Replacements in a nanobody against a DUF6504 protein

The target was a DUF6504 domain-containing protein from a Microbacteriaceae bacterium: MGRIDEAVAVLVDHEGAPTLFRWREKDYQVSSRPVRWFARAEWWAGERAHRGIGSGVLEVEMWRFLATADGSKTSFELLHNSAANSWKLLRRFE

The starting nanobody, numbered sequentially along its chain, was: QVQLQESGGGLVQAGGSLRLSCATSTHSLSDYVMAWFRQAPGKEREFVAVLGWSGTYKDYANSVKNRFTISRDNAKNTVYLQMNSLKPEDTAVYYCAANGGGQMSIRGGYFENWGQGTQVTVSS

Predicted starting complex, target first:
Amino acid sequence: MGRIDEAVAVLVDHEGAPTLFRWREKDYQVSSRPVRWFARAEWWAGERAHRGIGSGVLEVEMWRFLATADGSKTSFELLHNSAANSWKLLRRFE
Amino acid sequence: QVQLQESGGGLVQAGGSLRLSCATSTHSLSDYVMAWFRQAPGKEREFVAVLGWSGTYKDYANSVKNRFTISRDNAKNTVYLQMNSLKPEDTAVYYCAANGGGQMSIRGGYFENWGQGTQVTVSS
């Protein structure tokens, strides 16, 4: 429900899955098996969306998981842009 | 950029202990994920240990679990690697690494800030 759109720092395991991230001075330790899917980049890339055969189409890696900070568990949705090697927090679920 | 300096390496007999230090005068290390990697001759650099920003999250390579401990002393702005029960296969150059933002990986990741390395040699 809550829409965010903030850069976050993420530590990933050997398979590329989030294990820990920092948001607004708090460390969130991932406490569930993260779910991954891919989405088209057009909504975050602005004018870089491309139609066609997949070449030139930007896809971003999406992640959803439970994470804990200060004893509270919350579900989070993160976006990973692997081309830029950057992460954003998109949603926090109650 | 964070300027990291390792120290504490040397020659030690198998079964012995060493404590490596990683320090900087330019930044507070509590703002960084800190890690140790090592590289033996002819091998790729491999993960040893990682410490999260707050110091609560820790993880280790399977080959060093229960023998090595990563820790941080905030007052001295120094990260340590306590290495116990050393084996000849622990012989390597040990590197301290740090990153505050973006992505970091404990097994094949990308860290932007590296020290120069300190040699650890374990004799049989």
């Amino acid at each position: 429900m809550g829409r965010i759109d903030e850069a976050v720092a993420v530590l990933v395991d050997h398979e590329g899955a989030p294990t820990l991230f920092r948001w607004r001075e708090k460390d969130y330790q991932v406490s569930s098996r993260p779910v991954r899917w891919f989405a088209r980049a057009e909504w975050w890339a602005g004018e870089r969306a491309h139609r066609g055969i997949g070449s030139g189409v930007l896809e971003v890696e999406m992640w959803r998981f439970l994470a804990t900070a200060d004893g509270s568990k919350t579900s989070f949705e993160l976006l990973h842009n692997s081309a830029a090697n950057s992460w954003k927090l998109l949603r926090r679920f109650e | 950029q964070v300027q990291l300096q390792e120290s504490g390496g040397g020659l030690v007999q198998a079964g012995g202990s060493l404590r490596l230090s990683c320090a900087t005068s330019t930044h507070s290390l509590s703002d960084y994920v800190m890690a140790w990697f090592r590289q033996a001759p002819g091998k790729e650099r491999e993960f040893v240990a990682v410490l999260g920003w707050s110091g609560t999250y820790k993880d280790y390579a399977n080959s060093v679990k229960n023998r090595f401990t990563i820790s941080r002393d905030n007052a001295k702005n120094t990260v340590y690697l306590q290495m116990n029960s050393l084996k000849p296969e622990d012989t390597a150059v040990y590197y301290c690494a740090a990153n505050g933002g973006g992505q970091m990986s404990i097994r094949g990741g990308y860290f932007e800030n590296w020290g120069q390395g300190t040699q650890v040699t374990v004799s049989s």

Every structure and effect on binding below was a computed estimate, not a measurement.

1. The first mutant carried G100S in the binder's CDR3, where Gly100 only grazed the target's Ala9. The predicted binding call was a gain, and this mutant became the incumbent, the design to beat. Ser100 touched Ala9 just as lightly, but binder Asp31 gained a salt bridge to target Arg22. Any benefit was probably indirect, perhaps through the shape of the loop.

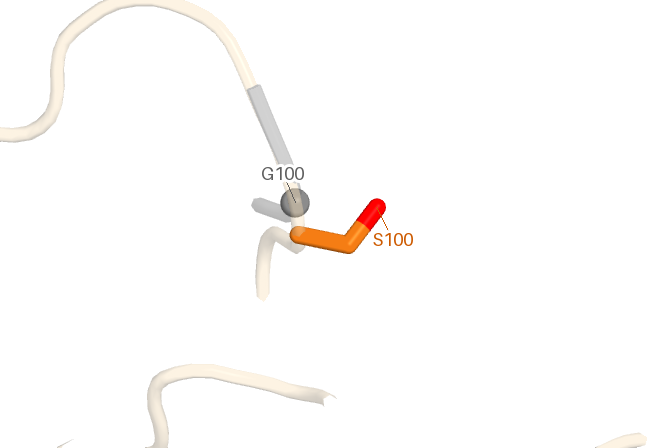
G100S is shown with no target residue near enough to draw; close-ups use gray for the old side chain, orange for the new and blue for target residues. Each close-up shows one of several predicted models, with close polar atoms joined by dashes; the text goes by what most predictions agree on, which may be fewer bonds.

2. Y57L in CDR2 came with Q103K in CDR3. Tyr57 had rested against target Leu20 and Gln29, while Gln103 lay against Val12 and Trp87 and hydrogen-bonded to His80 and Trp87. The pair was predicted to be severely detrimental to binding and was dropped. No reliable bound structure emerged, so lost aromatic surface and a poorly accommodated positive charge both remained possible causes.

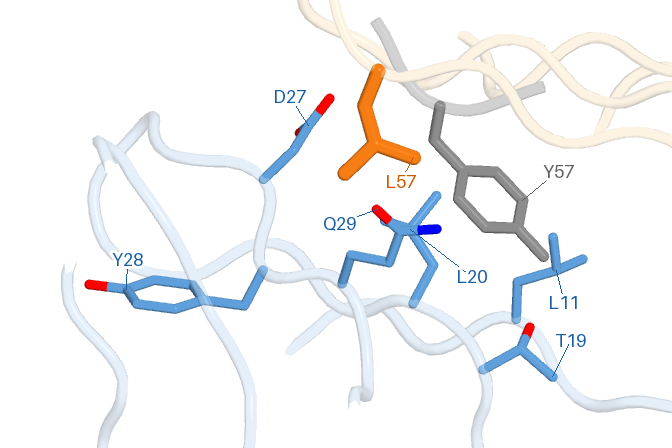
Y57L is shown with target Leu11, Leu20, Gln29 and their neighbours.

3. Q103H and M104L changed adjacent CDR3 residues. Gln103 contacted target Val12, His80 and Trp87, and the backbone of Met104 hydrogen-bonded to those of target Val10 and Val12. With both made, predicted affinity climbed, and both were kept. His103 lay against Val12, Asn85 and Trp87, retaining the hydrogen bond to Trp87 but not to His80. Leu104 kept the backbone pairing and added packing against Val10 and Leu11. Binder Arg107 gained a hydrogen bond to the target's His14 backbone, while the Asp31 salt bridge and contacts from binder Val50 and Tyr110 disappeared. A closer fit along this hydrophobic strand may have outweighed those losses, though neither replacement was tested alone.

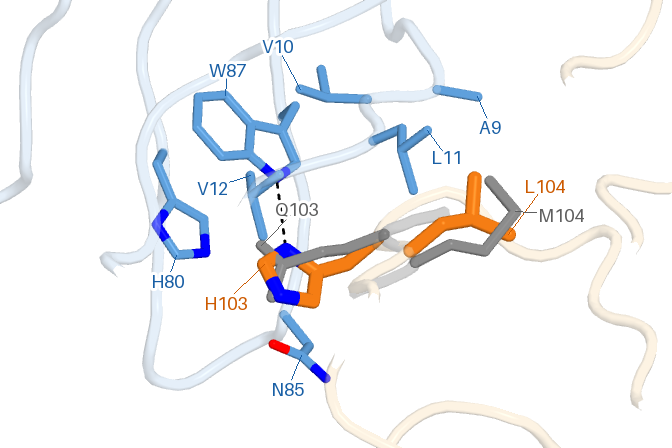
Q103H and M104L are shown with target Ala9 through Val12, His80, Asn85 and Trp87.

4. G102S added a side chain to a CDR3 glycine whose backbone hydrogen-bonded to that of target Val10. Modelled binding worsened, and the incumbent stayed. Ser102 kept that bond and added one to the target's Asn85 backbone, but binder Ile106 lost its backbone pairing with target Val12. Making room for serine may have shifted the loop at a cost the extra bond did not repay.

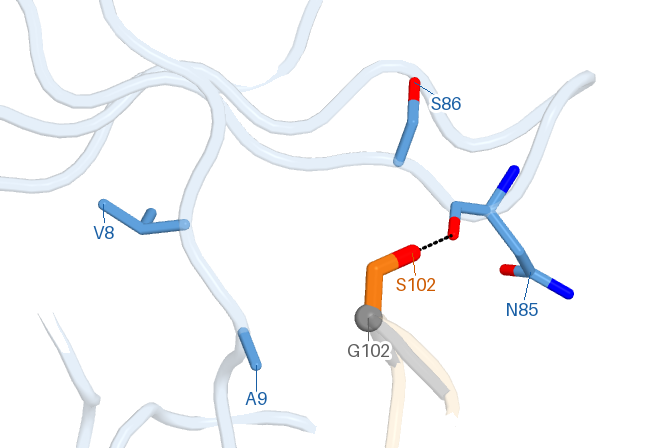
G102S is shown with target Val8, Ala9, Asn85 and Ser86.

5. G108P replaced a CDR3 glycine that had no lasting contact with the target. Against the incumbent, its predicted binding was judged better, and it was carried forward. Pro108 made no lasting contact either. Elsewhere, the backbone of binder Ser30 gained a hydrogen bond to target Arg22, and Leu104 lost its packing against target Val10. Proline restricts backbone motion, so it may have favored the loop's bound shape.

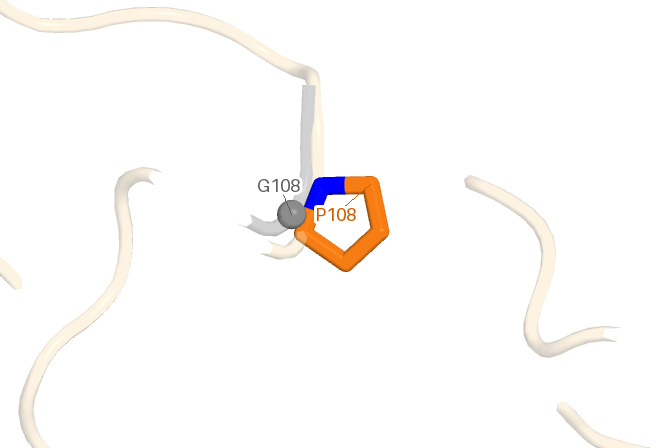
G108P is shown with no target residue close enough to appear.

6. L104W put tryptophan where Leu104 paired with the backbone of target Val10 and Val12 and leaned against Leu11. The computed binding call was a large loss, so leucine stayed. The mutant could not be placed on the target with confidence. The bulky indole plausibly did not fit where the two backbones had to lie close together.

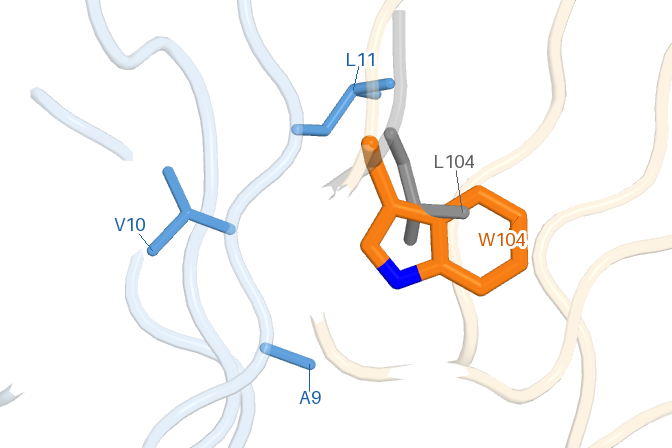
L104W is shown with target Ala9, Val10 and Leu11.

7. N99A, Y110F and E112Q were combined in CDR3. Asn99 and Glu112 had no persistent target contact, and Tyr110 only brushed target Asn85. The trio was predicted to be beneficial for binding and joined the incumbent. None of the new residues held a contact, although binder Trp53 now also reached target Val10. Removing polar groups and a charge may have altered how the loop settled, but the contacts explained little and singled out no replacement.

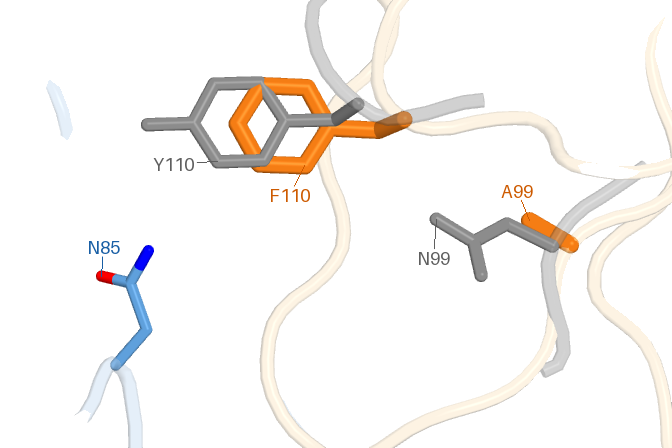
Y110F and N99A are shown with target Asn85.

8. S30N changed the CDR1 residue whose backbone hydrogen-bonded to target Arg22. Predicted affinity was roughly preserved, and the incumbent kept its serine. Asn30 made the same bond, while binder Trp53 lost its contact with target Val10. A bond made through the backbone presumably cared little which of these small polar side chains was attached.

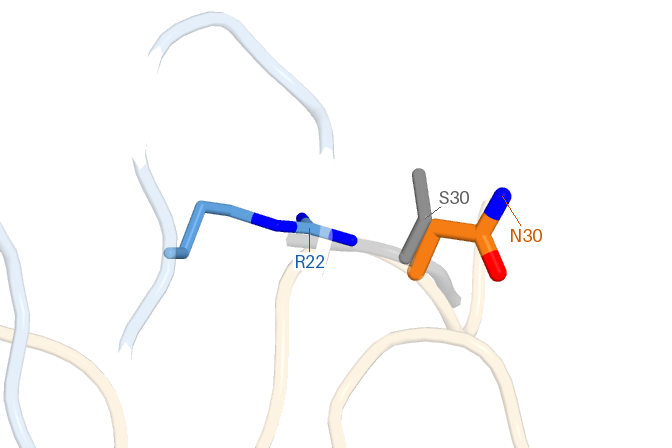
S30N is shown with target Arg22.

9. H103E and R107D put two acidic residues into CDR3. His103 had lain against target Val12, Asn85 and Trp87, hydrogen-bonding to the last, and Arg107 had bonded to the His14 backbone. Computed binding worsened, and neither was kept. Glu103 hydrogen-bonded to His80 and Trp87 and still touched Asn85, but no longer Val12. Asp107 held no contact, and binder Trp53 came away from target Val10. Reduced nonpolar contact, the cost of partly burying a charge, or the loss of arginine's reach could each have contributed.

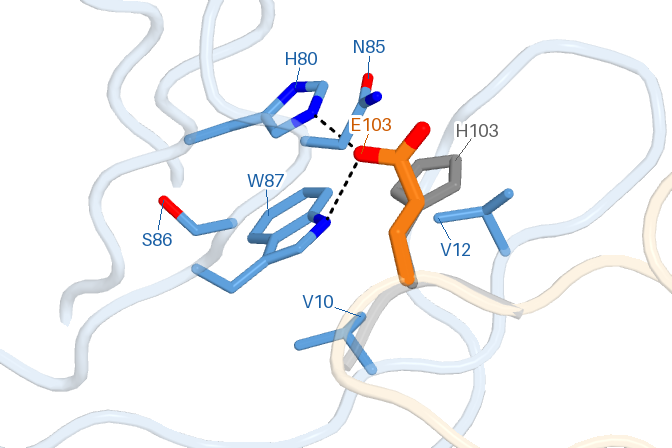
H103E is shown with target residues including Val12, His80, Asn85 and Trp87.

10. W53Y in CDR2 was paired with R107W. Trp53 had spread across target Ala9, Val10, Leu20, Phe21, Arg22 and Asp27, while Arg107 bonded to the His14 backbone. Predicted binding was judged worse than the incumbent's, and the pair was set aside. Tyr53 touched only Arg22 and Asp27, with a backbone hydrogen bond to the latter, and Trp107 rested against His14 without the hydrogen bond. The smaller ring's retreat from the hydrophobic patch was a likely cost, though it could not be separated from the change at 107.

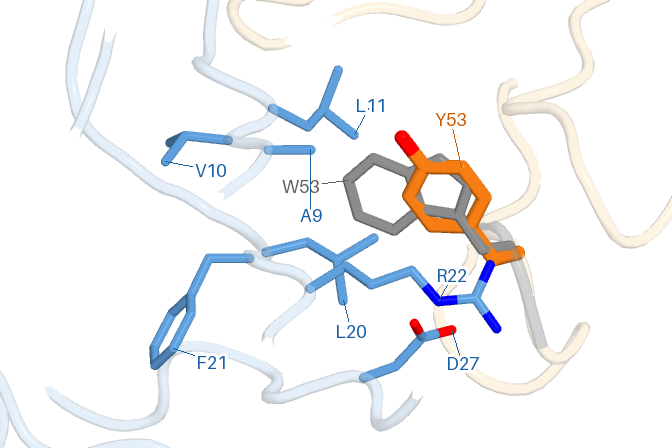
W53Y is shown with target Ala9 through Leu11, Leu20 through Arg22, and Asp27.

11. G101M and H103F came next, both in CDR3. Gly101 had skimmed target Ala9, and His103 had contacted Val12, Asn85 and Trp87. The predicted binding call was a heavy loss, leaving the incumbent in place. Met101 found no lasting partner, and Phe103 lay against His80, Asn85 and Trp87 without the Val12 contact or the hydrogen bond to Trp87. Hydrogen bonds gained between binder Tyr57 and target Thr19, and between the backbones of binder Ile106 and target Val12, did not compensate. Position 103 may have needed a polar atom, or position 101 the flexibility of glycine.

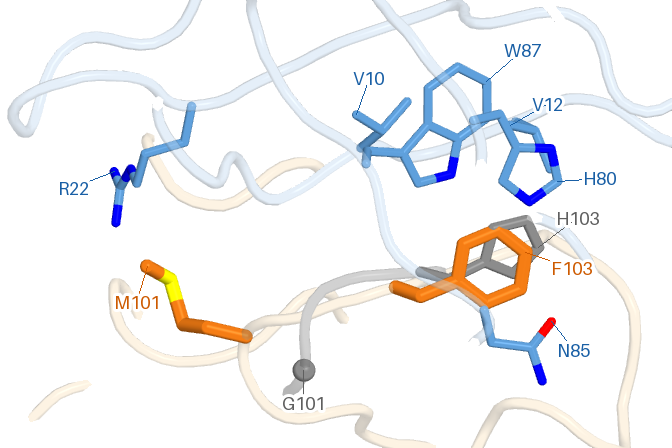
H103F and G101M are shown with target Val10, Val12, Arg22, His80, Asn85 and Trp87.

12. This mutant combined S30E, L104Y and I106W. Ser30 had bonded to target Arg22, Leu104 had run alongside Val10 through Val12, and Ile106 had only brushed Leu11 and Val12. The set was predicted to be strongly detrimental to binding and was discarded. Glu30 scarcely reached Arg22 despite their opposite charges, Tyr104 kept leucine's contacts, and Trp106 settled against target His14, which lost its bond from binder Arg107. The large rings may have crowded the loop, but the lost bond at position 30 was another candidate.

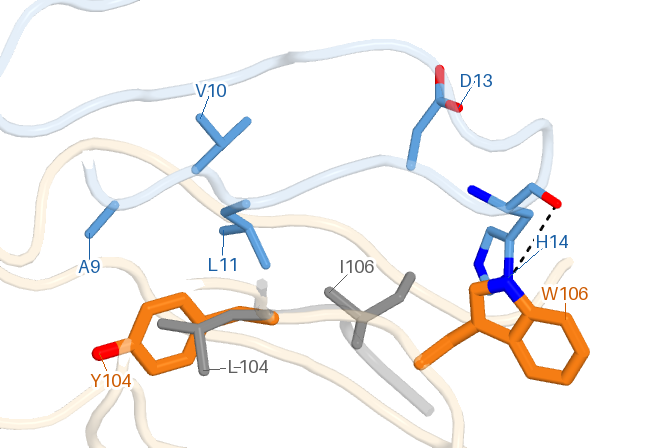
L104Y and I106W are shown with target Ala9 through Leu11, Asp13 and His14.

13. Y57Q replaced the CDR2 tyrosine that covered target Leu11, Leu20 and Gln29. With this one change, predicted affinity fell steeply, and tyrosine was retained. No dependable complex was obtained. Glutamine's flexible, polar side chain was probably a poor substitute for a broad ring over two leucines. This also made Y57L a plausible contributor to the second mutant's result.

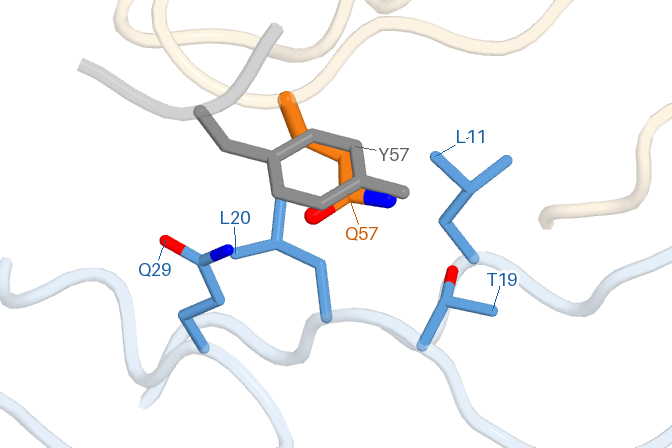
Y57Q is shown with target Leu11, Thr19, Leu20 and Gln29.

14. W53I, G102M and L104F were made together. Trp53 had covered the patch around target Leu20 and Phe21, while Gly102 paired with the Val10 backbone and Leu104 with those of Val10 and Val12. Modelled binding worsened greatly, and the incumbent stood. There was no trustworthy structure from which to read new contacts. Less bulk at 53 and more at 102 and 104 all echoed earlier losses, so any of the three could have been responsible.

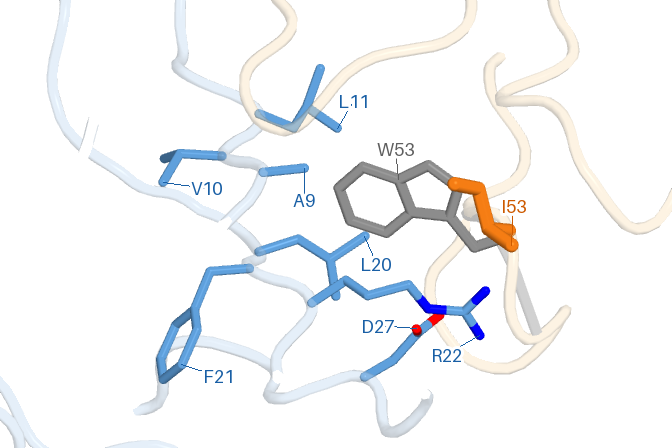
W53I, laid onto the earlier design's pose, is shown with target Ala9 through Leu11, Leu20 through Arg22, and Asp27.

15. G52N in CDR2 accompanied R107Y. Gly52 had made glancing contact with target Leu20 and Asp27, and Arg107 had bonded to the His14 backbone. Predicted binding was judged far worse than the incumbent's, and neither was adopted. The binding geometry was too uncertain to interpret. A side chain at 52 might have displaced neighbouring Trp53, though losing the arginine could also have mattered.

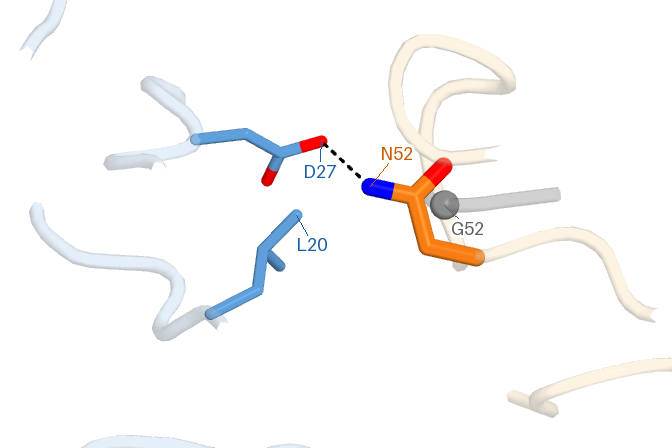
G52N is shown with target Leu20 and Asp27.

16. G52H, Y57L and H103T spanned CDR2 and CDR3. Gly52 had grazed target Leu20 and Asp27, Tyr57 had covered Leu11, Leu20 and Gln29, and His103 had met Val12, Asn85 and Trp87. The computed binding call was a large loss, and the incumbent remained. No convincing bound arrangement was found. Crowding at 52 and reduced packing at 57 and 103 were all plausible, but could not be told apart.

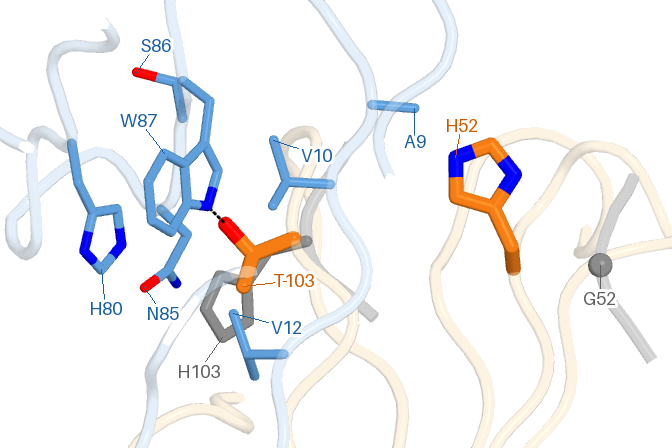
H103T and G52H are shown with target residues including Val10, Val12, His80, Asn85 and Trp87.

The best design overall was the seventh mutant, carrying N99A, G100S, Q103H, M104L, G108P, Y110F and E112Q. It was predicted to bind far better than the start, with a confidently modelled interface. Its sequence was: QVQLQESGGGLVQAGGSLRLSCATSTHSLSDYVMAWFRQAPGKEREFVAVLGWSGTYKDYANSVKNRFTISRDNAKNTVYLQMNSLKPEDTAVYYCAAASGGHLSIRPGFFQNWGQGTQVTVSS

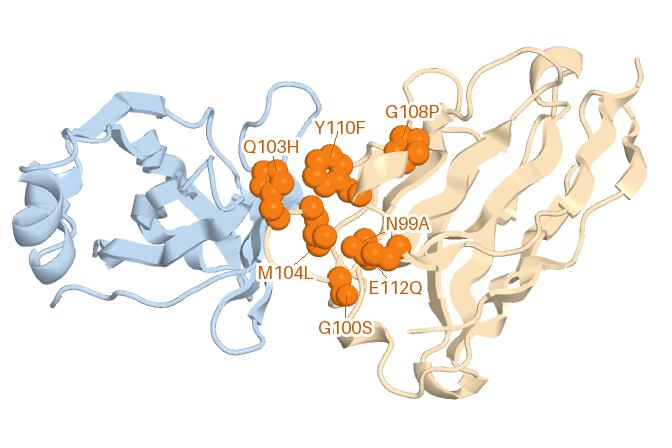
The final complex is shown with the target pale blue, the binder pale orange and the side chains that differ from the start as orange spheres.

Taken together, the predictions favored a binder whose CDR3 backbone paired with the target's strand at Val10 and Val12, using glycine at 102 and a moderately sized hydrophobic residue such as leucine at 104. Between them, position 103 suited histidine, which could both pack against target Val12, Asn85 and Trp87 and hydrogen-bond to Trp87. In CDR2, they favored large aromatics: Trp53 over the patch around target Leu20 and Phe21, and Tyr57 over Leu11, Leu20 and Gln29. Hydrogen bonds from binder Ser30 to Arg22, Ser54 to Asp27 and Arg107 to His14 completed the interface, although asparagine served about as well at 30 and Ser54 was never varied. CDR3 replacements with little or no target contact, notably Ser100 and Pro108, also helped, possibly by shaping the loop.

The clearest things to avoid, judging from single replacements, were serine at 102, tryptophan at 104 and glutamine at 57. Less certainly, because they appeared only in combinations, the predictions disfavored shrinking Trp53, adding side chains at Gly52 or Gly101, replacing Arg107, and making 103 charged or wholly nonpolar. Extra hydrogen bonds alone were no guarantee of better predicted binding.